Scientist: The target is peptide deformylase from Flavobacteriales, an enzyme that removes the formyl group from newly made proteins.

Target sequence: MKYIIKTFLFTLLFSTVAYSQQYEKLTTQEKELILVDTTQMMRVTQTKFHNDSIILKSVSKPINPNDKLTKVLAKRMLKSVQDVNHRGVGIAAPQVGINRRMVLVQRFDKENKPFEVFINPEISWKSELMQKGPEGDLSFDERGMIMRHYSVQVQYYNLKGEKVTEILEGFTAVIFQHERDHLDGILLVDRQKEQENLKFKPSSTTANLYFIEK

Starting minibinder: MIDKEVLKKLIKIFKRKPNVVEFKGSTTKGVRSIIFPRKDGAVLFLRMNPEGKLIVIEITNVDEETIKEINEVLKKEYGITLEELKKELKK

Co-folded model of the target and the binder:
Amino acid sequence: MKYIIKTFLFTLLFSTVAYSQQYEKLTTQEKELILVDTTQMMRVTQTKFHNDSIILKSVSKPINPNDKLTKVLAKRMLKSVQDVNHRGVGIAAPQVGINRRMVLVQRFDKENKPFEVFINPEISWKSELMQKGPEGDLSFDERGMIMRHYSVQVQYYNLKGEKVTEILEGFTAVIFQHERDHLDGILLVDRQKEQENLKFKPSSTTANLYFIEK
Amino acid sequence: MIDKEVLKKLIKIFKRKPNVVEFKGSTTKGVRSIIFPRKDGAVLFLRMNPEGKLIVIEITNVDEETIKEINEVLKKEYGITLEELKKELKK
């Protein structure tokens, strides 16, 4: 009995240490931001402020999908994106001051258009077919017409810590690509600059969809 | 124009490789998307207009054997390659 208990405790401790070393721990500053007034929205960062601009232009780090604070952050980000005075269709963690790889996307492809959480999201495939549409951002006033991939295959973790692979298309895919760009410090104005030297040919069958001309 | 039976053959060839996962896309304004991601990272992306005519075909990260088999079918039925088909659909 004593040896069984010691073996179990050793295994549990080893598993806990290995798990926590897979992701960088949240900093004291990050924890303080997430935990202050946990029932309230978080302030949305604005590019007009120097410190906010540094955060928005930084590459974000992975976040532990199983950390309780990840769920708190997601709930507070949801309040921020649903602010009646400054409502959005998506939000990224850098927009609430946290350089961690998590976004919320409103699912226009689902009944009732719920917001869903995408933790450590990646794109594993993107269509050559592109779509053009207007975009805005909660962190600055500039708006613009942006070319996005029509469809993307995405991999992410949900709030249950489960790995999900899924196909997004159309407007939901636009929102996802926009929010994931924030995790790499890329703003819609950066995509506009990237695209200004590209030529786009309308799809042979629709005027609303395009291919990049080689 | 690609016949539905030939398109079914191409899909069958793509799905012969192991661990194919099928994701059906949505229908928007009668235009239908169908996407076949494989666990090895290959993807077949199709779009059809409301009349059922193929308007987009994309095959990404696919092995040489699959491309060869697809080209054999397209060459036999239409005298074209997959690349020629893609270019024709983009006109």

Where is the site?

Colleague: It spans target strands bearing W125, I167 and E169, the loop from S127 to L129, and a stretch from K201 to F211. The binder has 91 residues, so higher numbers always belong to the target. All the structures, and all the verdicts on binding, are computed rather than measured.

Scientist: Should I prioritize I35M when choosing which binders to make?

Colleague: No, predicted binding falls sharply. I35, on the binder's first strand, rests against target I167, whereas the mutant cannot be placed reliably. Methionine is also hydrophobic, so isoleucine's compact, branched shape may be what matters.

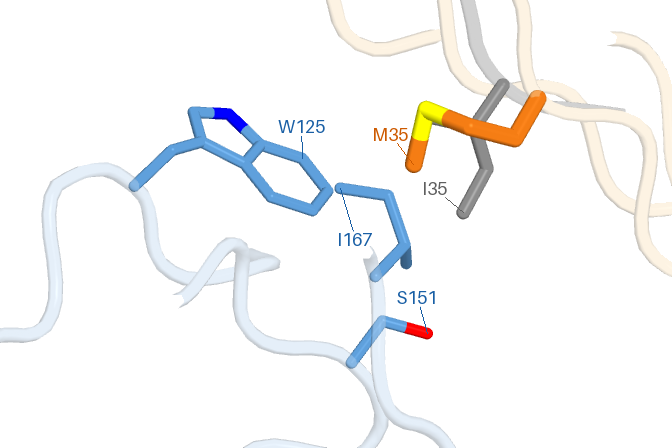
I35M near target W125, S151 and I167, with the old side chain gray, the new one orange and target residues blue. Only one of the repeated predictions is pictured each time, with dashes for its possible hydrogen bonds; the text follows the consensus of the predictions, so the two can differ.

Scientist: How would you characterise the impact of P50K/K91S on the bound state?

Colleague: It is predicted to be stabilised. Loop position 50 makes no lasting target contact with either residue. At the binder's tail, K91's backbone hydrogen bond to S204 gives way to a serine that just grazes K201, while binder F23 gains contact with E169. These shifts don't clearly explain the gain or separate the mutations. Both carry forward in the current lead.

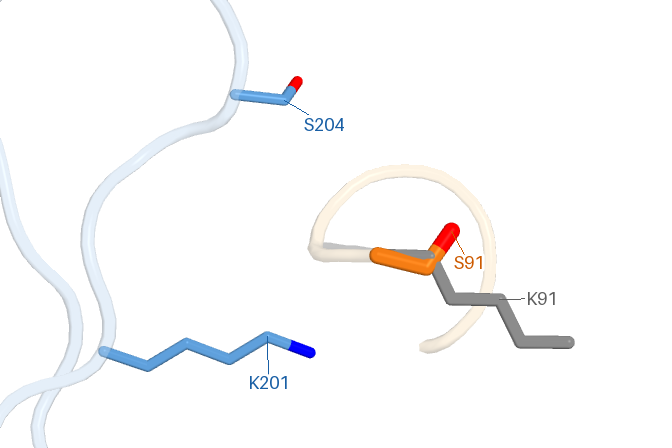
K91S with target K201 and S204.

Scientist: Estimate whether F45T/T60I improves, impairs or maintains binding.

Colleague: It likely impairs it severely. F45, on the second strand, covers target W125, S127, L129 and Y150. T60, on the third, touches W125 and hydrogen-bonds to it. The mutant has no dependable docking position. Losing either the broad ring or T60's hydroxyl could be responsible.

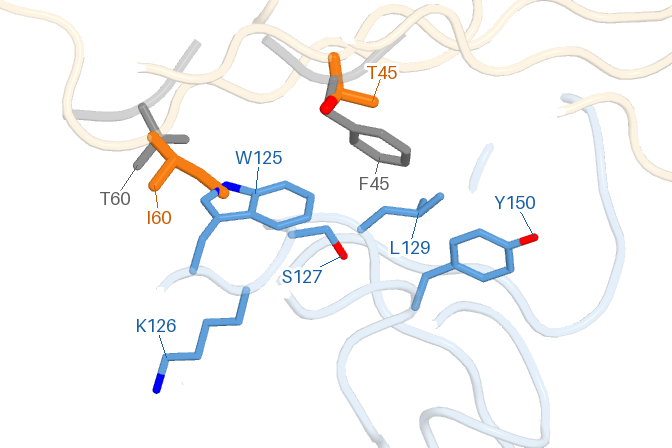
F45T/T60I overlaid on the earlier pose, near target W125, S127, L129 and Y150.

Scientist: Does G25F/E58M reduce binding to the target?

Colleague: Yes, greatly, according to the prediction, and the arrangement becomes uncertain. Loop residue G25 only brushes E169. E58, on the third strand, lies against S127 and E128 and hydrogen-bonds to the backbone of E128 and L129, despite E128's like charge. Methionine cannot replace those bonds, though a bulky ring at 25 might also disturb its loop.

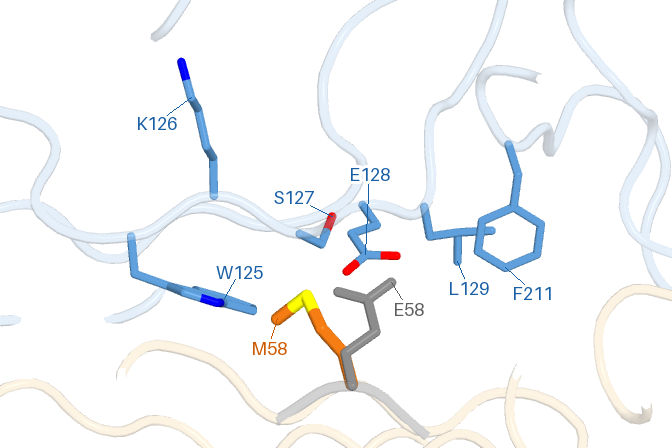
E58M overlaid on the earlier pose, beside target S127, E128 and L129.

Scientist: Is E58H/L89T worth prioritizing?

Colleague: No, expected binding drops steeply, with no trustworthy complex. L89, in the third helix, has no persistent target contact in the current lead. Histidine at 58 can form hydrogen bonds, but perhaps lacks the carboxylate's fit to the target backbone. L89T could contribute too.

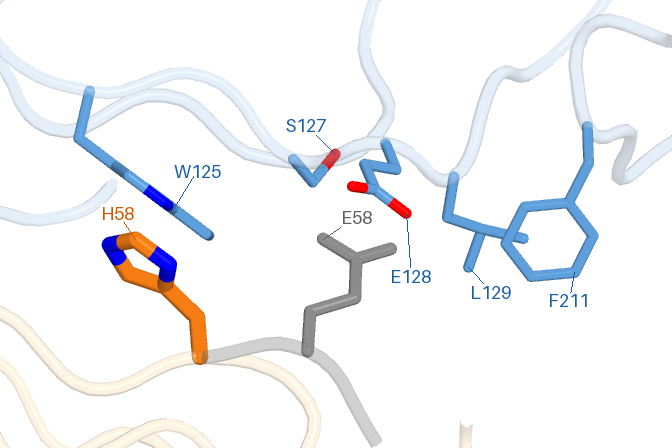
E58H with target S127, E128 and L129.

Scientist: What does R47H/I55V do to the bound state?

Colleague: It is strongly destabilised in the model. R47 reaches from the second strand to lie against L129 and hydrogen-bond to Y150, while I55, on the third, has no stable contact at this stage. Both replacements are shorter, which may cost reach, but the mutant's placement is too uncertain to tell.

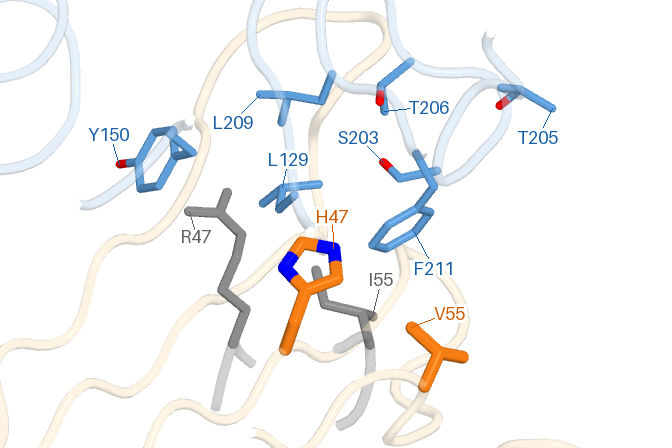
R47H/I55V near target L129, Y150 and T205.

Scientist: Would F23I/P37M improve, impair or maintain binding?

Colleague: It likely impairs it badly. In its loop, F23 lies against I167 and E169, and isoleucine loses that hold. On the first strand, P37 skims Q153, while methionine reaches Q153, T165 and I167. Binder K24 gains contacts, including a salt bridge to D109, but S26 loses its backbone bond to E169 and I35 its contact with W125. The new contacts apparently don't compensate.

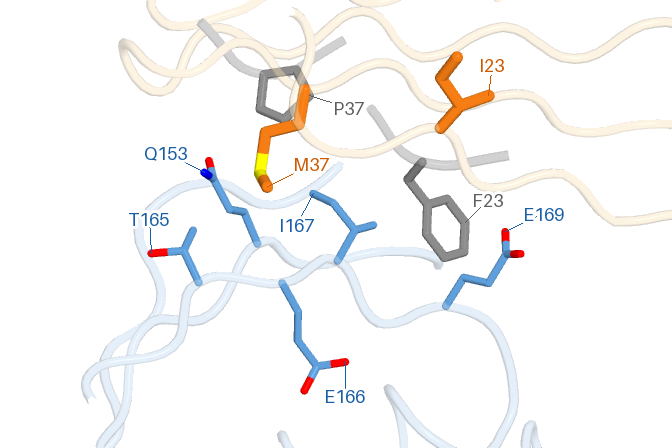
F23I/P37M with target Q153, T165, I167 and E169.

Scientist: Does I35L/F45S reduce binding?

Colleague: Yes, the predicted loss is large, and no convincing complex emerges. In the current lead, I35 touches both W125 and I167, with F45 also against W125. Leucine branches differently and serine removes the ring, so either could spoil this hydrophobic patch.

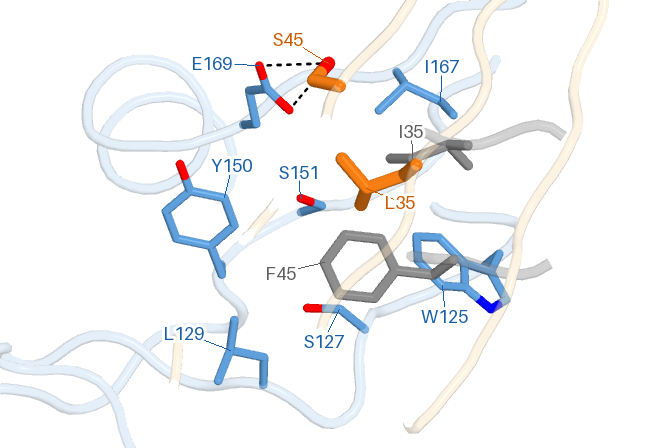
I35L/F45S near target W125, L129, Y150 and I167.

Scientist: Should P37F/V43A be a priority?

Colleague: No, computed binding is far weaker, and the docking is unresolved. P37 has only a glancing contact with Q153, while V43, on the second strand, sits against W125. Phenylalanine might crowd the interface, or alanine might leave a gap beside the tryptophan.

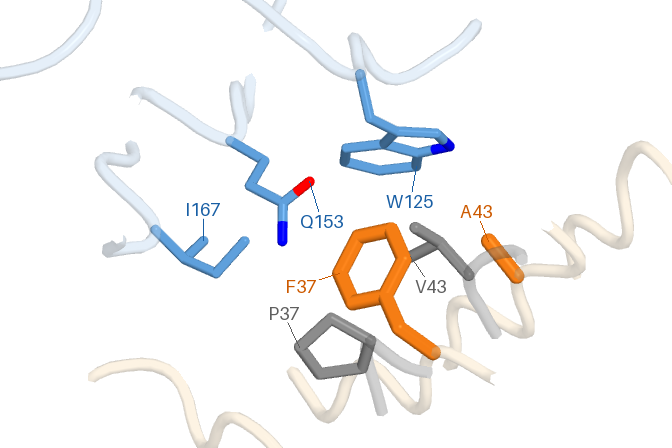
P37F/V43A with target W125, Q153 and I167.

Scientist: How would you describe the effect of I55L on the bound state?

Colleague: The model has it stabilised. Isoleucine touches target T205 in the starting design but no longer does so steadily after P50K/K91S. Leucine restores that contact, although F45 loses Y150. Branching farther from the backbone may give a better fit. I55L joins the current lead.

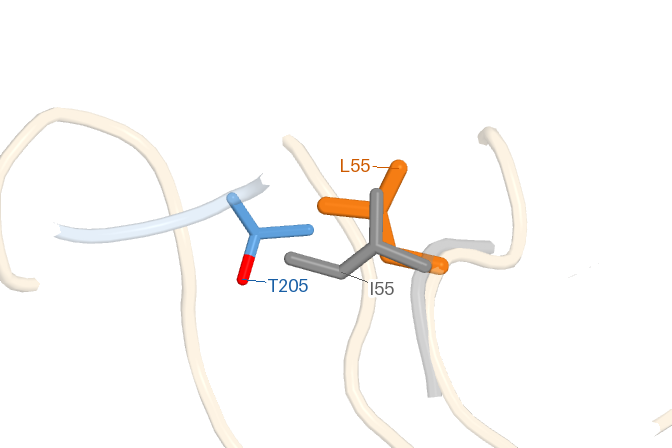
I55L beside target T205.

Scientist: What is your estimate for K86F?

Colleague: It likely impairs binding greatly. K86, in the third helix, forms a salt bridge with target E128, whereas phenylalanine makes no sustained contact. The S26 backbone bond to E169 and the L55 contact with T205 also disappear. Removing a positive charge beside the acidic pair of binder E58 and target E128 may unsettle the wider interface.

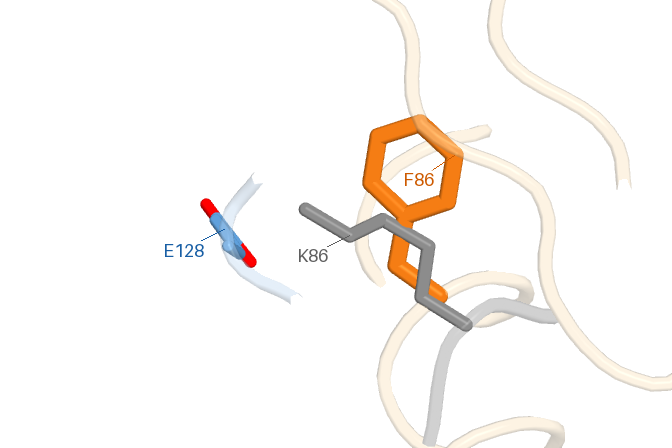
K86F near target E128.

Scientist: Does L55I/K86R weaken binding?

Colleague: Yes, heavily, in the prediction. Arginine keeps the E128 salt bridge, but isoleucine loses T205. F45 regains Y150, F23 loses E169, and S26 trades its backbone bond to E169 for another hydrogen bond to that residue. Undoing I55L plausibly accounts for part of the drop, leaving arginine's share unknown.

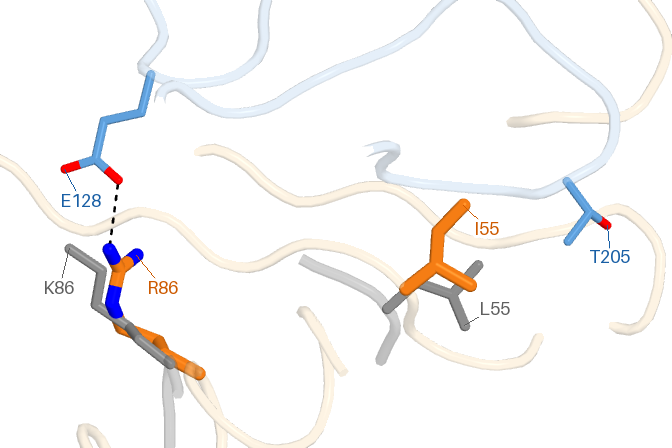
L55I/K86R with target E128 and T205.

Scientist: Should I prioritize S26T/L55V?

Colleague: No, modelled binding falls a long way. Threonine preserves the loop's backbone bond to E169, and valine still touches T205. Binder V56 gains contact with L129, while F23 loses E169. Such modest changes don't readily explain the drop, and they suggest that merely touching T205 is not enough.

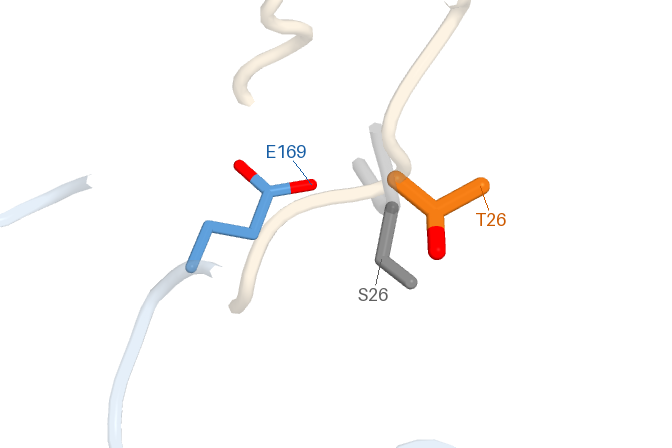
S26T beside target E169.

Scientist: How does V43P/T60H affect the bound state?

Colleague: It is predicted to be greatly destabilised, without a credible binding geometry. V43 and T60 both meet W125, the threonine through a hydrogen bond as well. Proline could disrupt the strand's backbone bonding, and histidine may be too large for threonine's place.

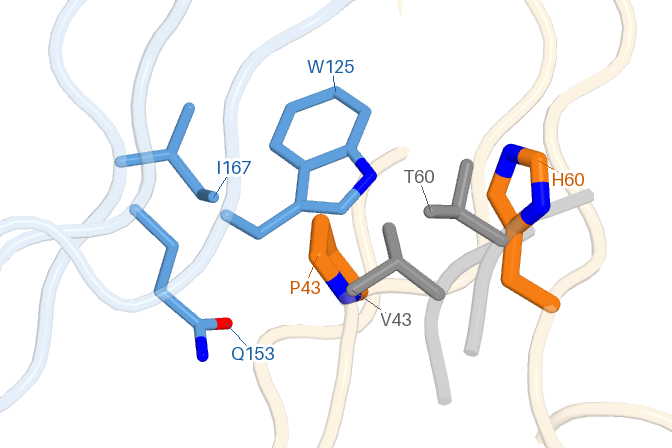
V43P/T60H near target W125, Q153 and I167.

Scientist: Estimate whether V43Q improves, impairs or maintains binding.

Colleague: It likely impairs it severely. Valine nestles against W125, but with glutamine the binder finds no reliable position. This single mutation suggests that the spot needs a compact, nonpolar residue suited to a strand, which also fits the paired results with alanine and proline.

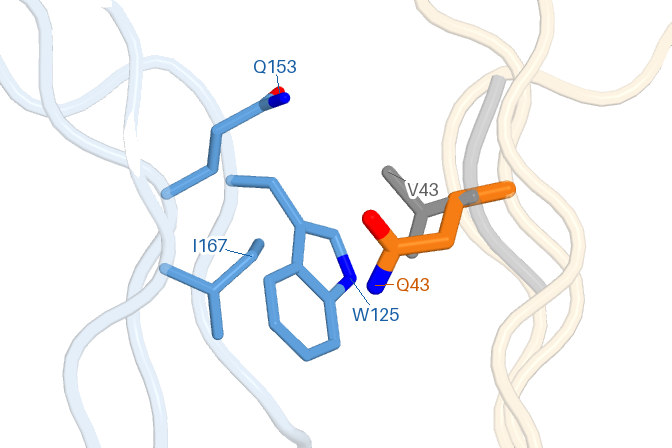
V43Q overlaid on the earlier pose, near target W125, Q153 and I167.

Scientist: Which design comes out best overall?

Colleague: The one carrying P50K/I55L/K91S. Its predicted binding is far better than the starting design's, and its interface is modelled with confidence.

Final sequence: MIDKEVLKKLIKIFKRKPNVVEFKGSTTKGVRSIIFPRKDGAVLFLRMNKEGKLLVIEITNVDEETIKEINEVLKKEYGITLEELKKELKS

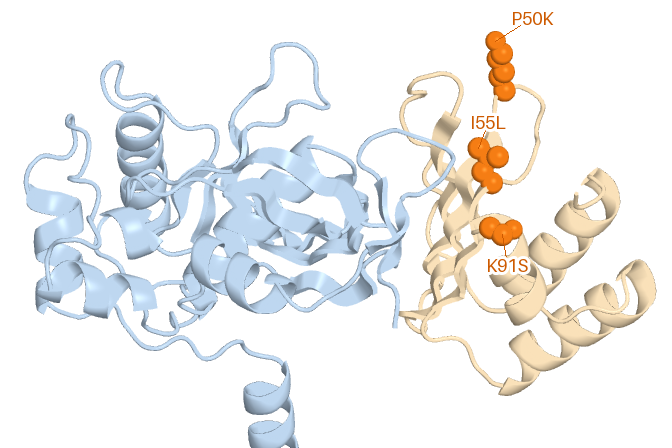
The final complex, with the target pale blue, the binder pale orange and side chains that differ from the start as orange spheres.

Scientist: So what does this target want from a binder?

Colleague: The predictions favor close hydrophobic packing around target W125, I167 and L129, supplied by the binder's branched I35 and V43 and aromatic F23 and F45. They favor leucine at 55 against T205, with neighbouring V56 meeting F211.

Around that core, the best design uses T60 to hydrogen-bond to W125, the S26 backbone to bond to E169, and E58 to engage the backbone of E128 and L129. The positive K86 and K90 pair with E128, and K90 also reaches K201 and F211.

The clearest things to avoid are methionine at 35, glutamine at 43 and phenylalanine at 86, each costly on its own in the predictions. Shrinking F23, F45 or R47, or replacing E58 or T60, also looks risky, though that evidence comes only from paired mutations.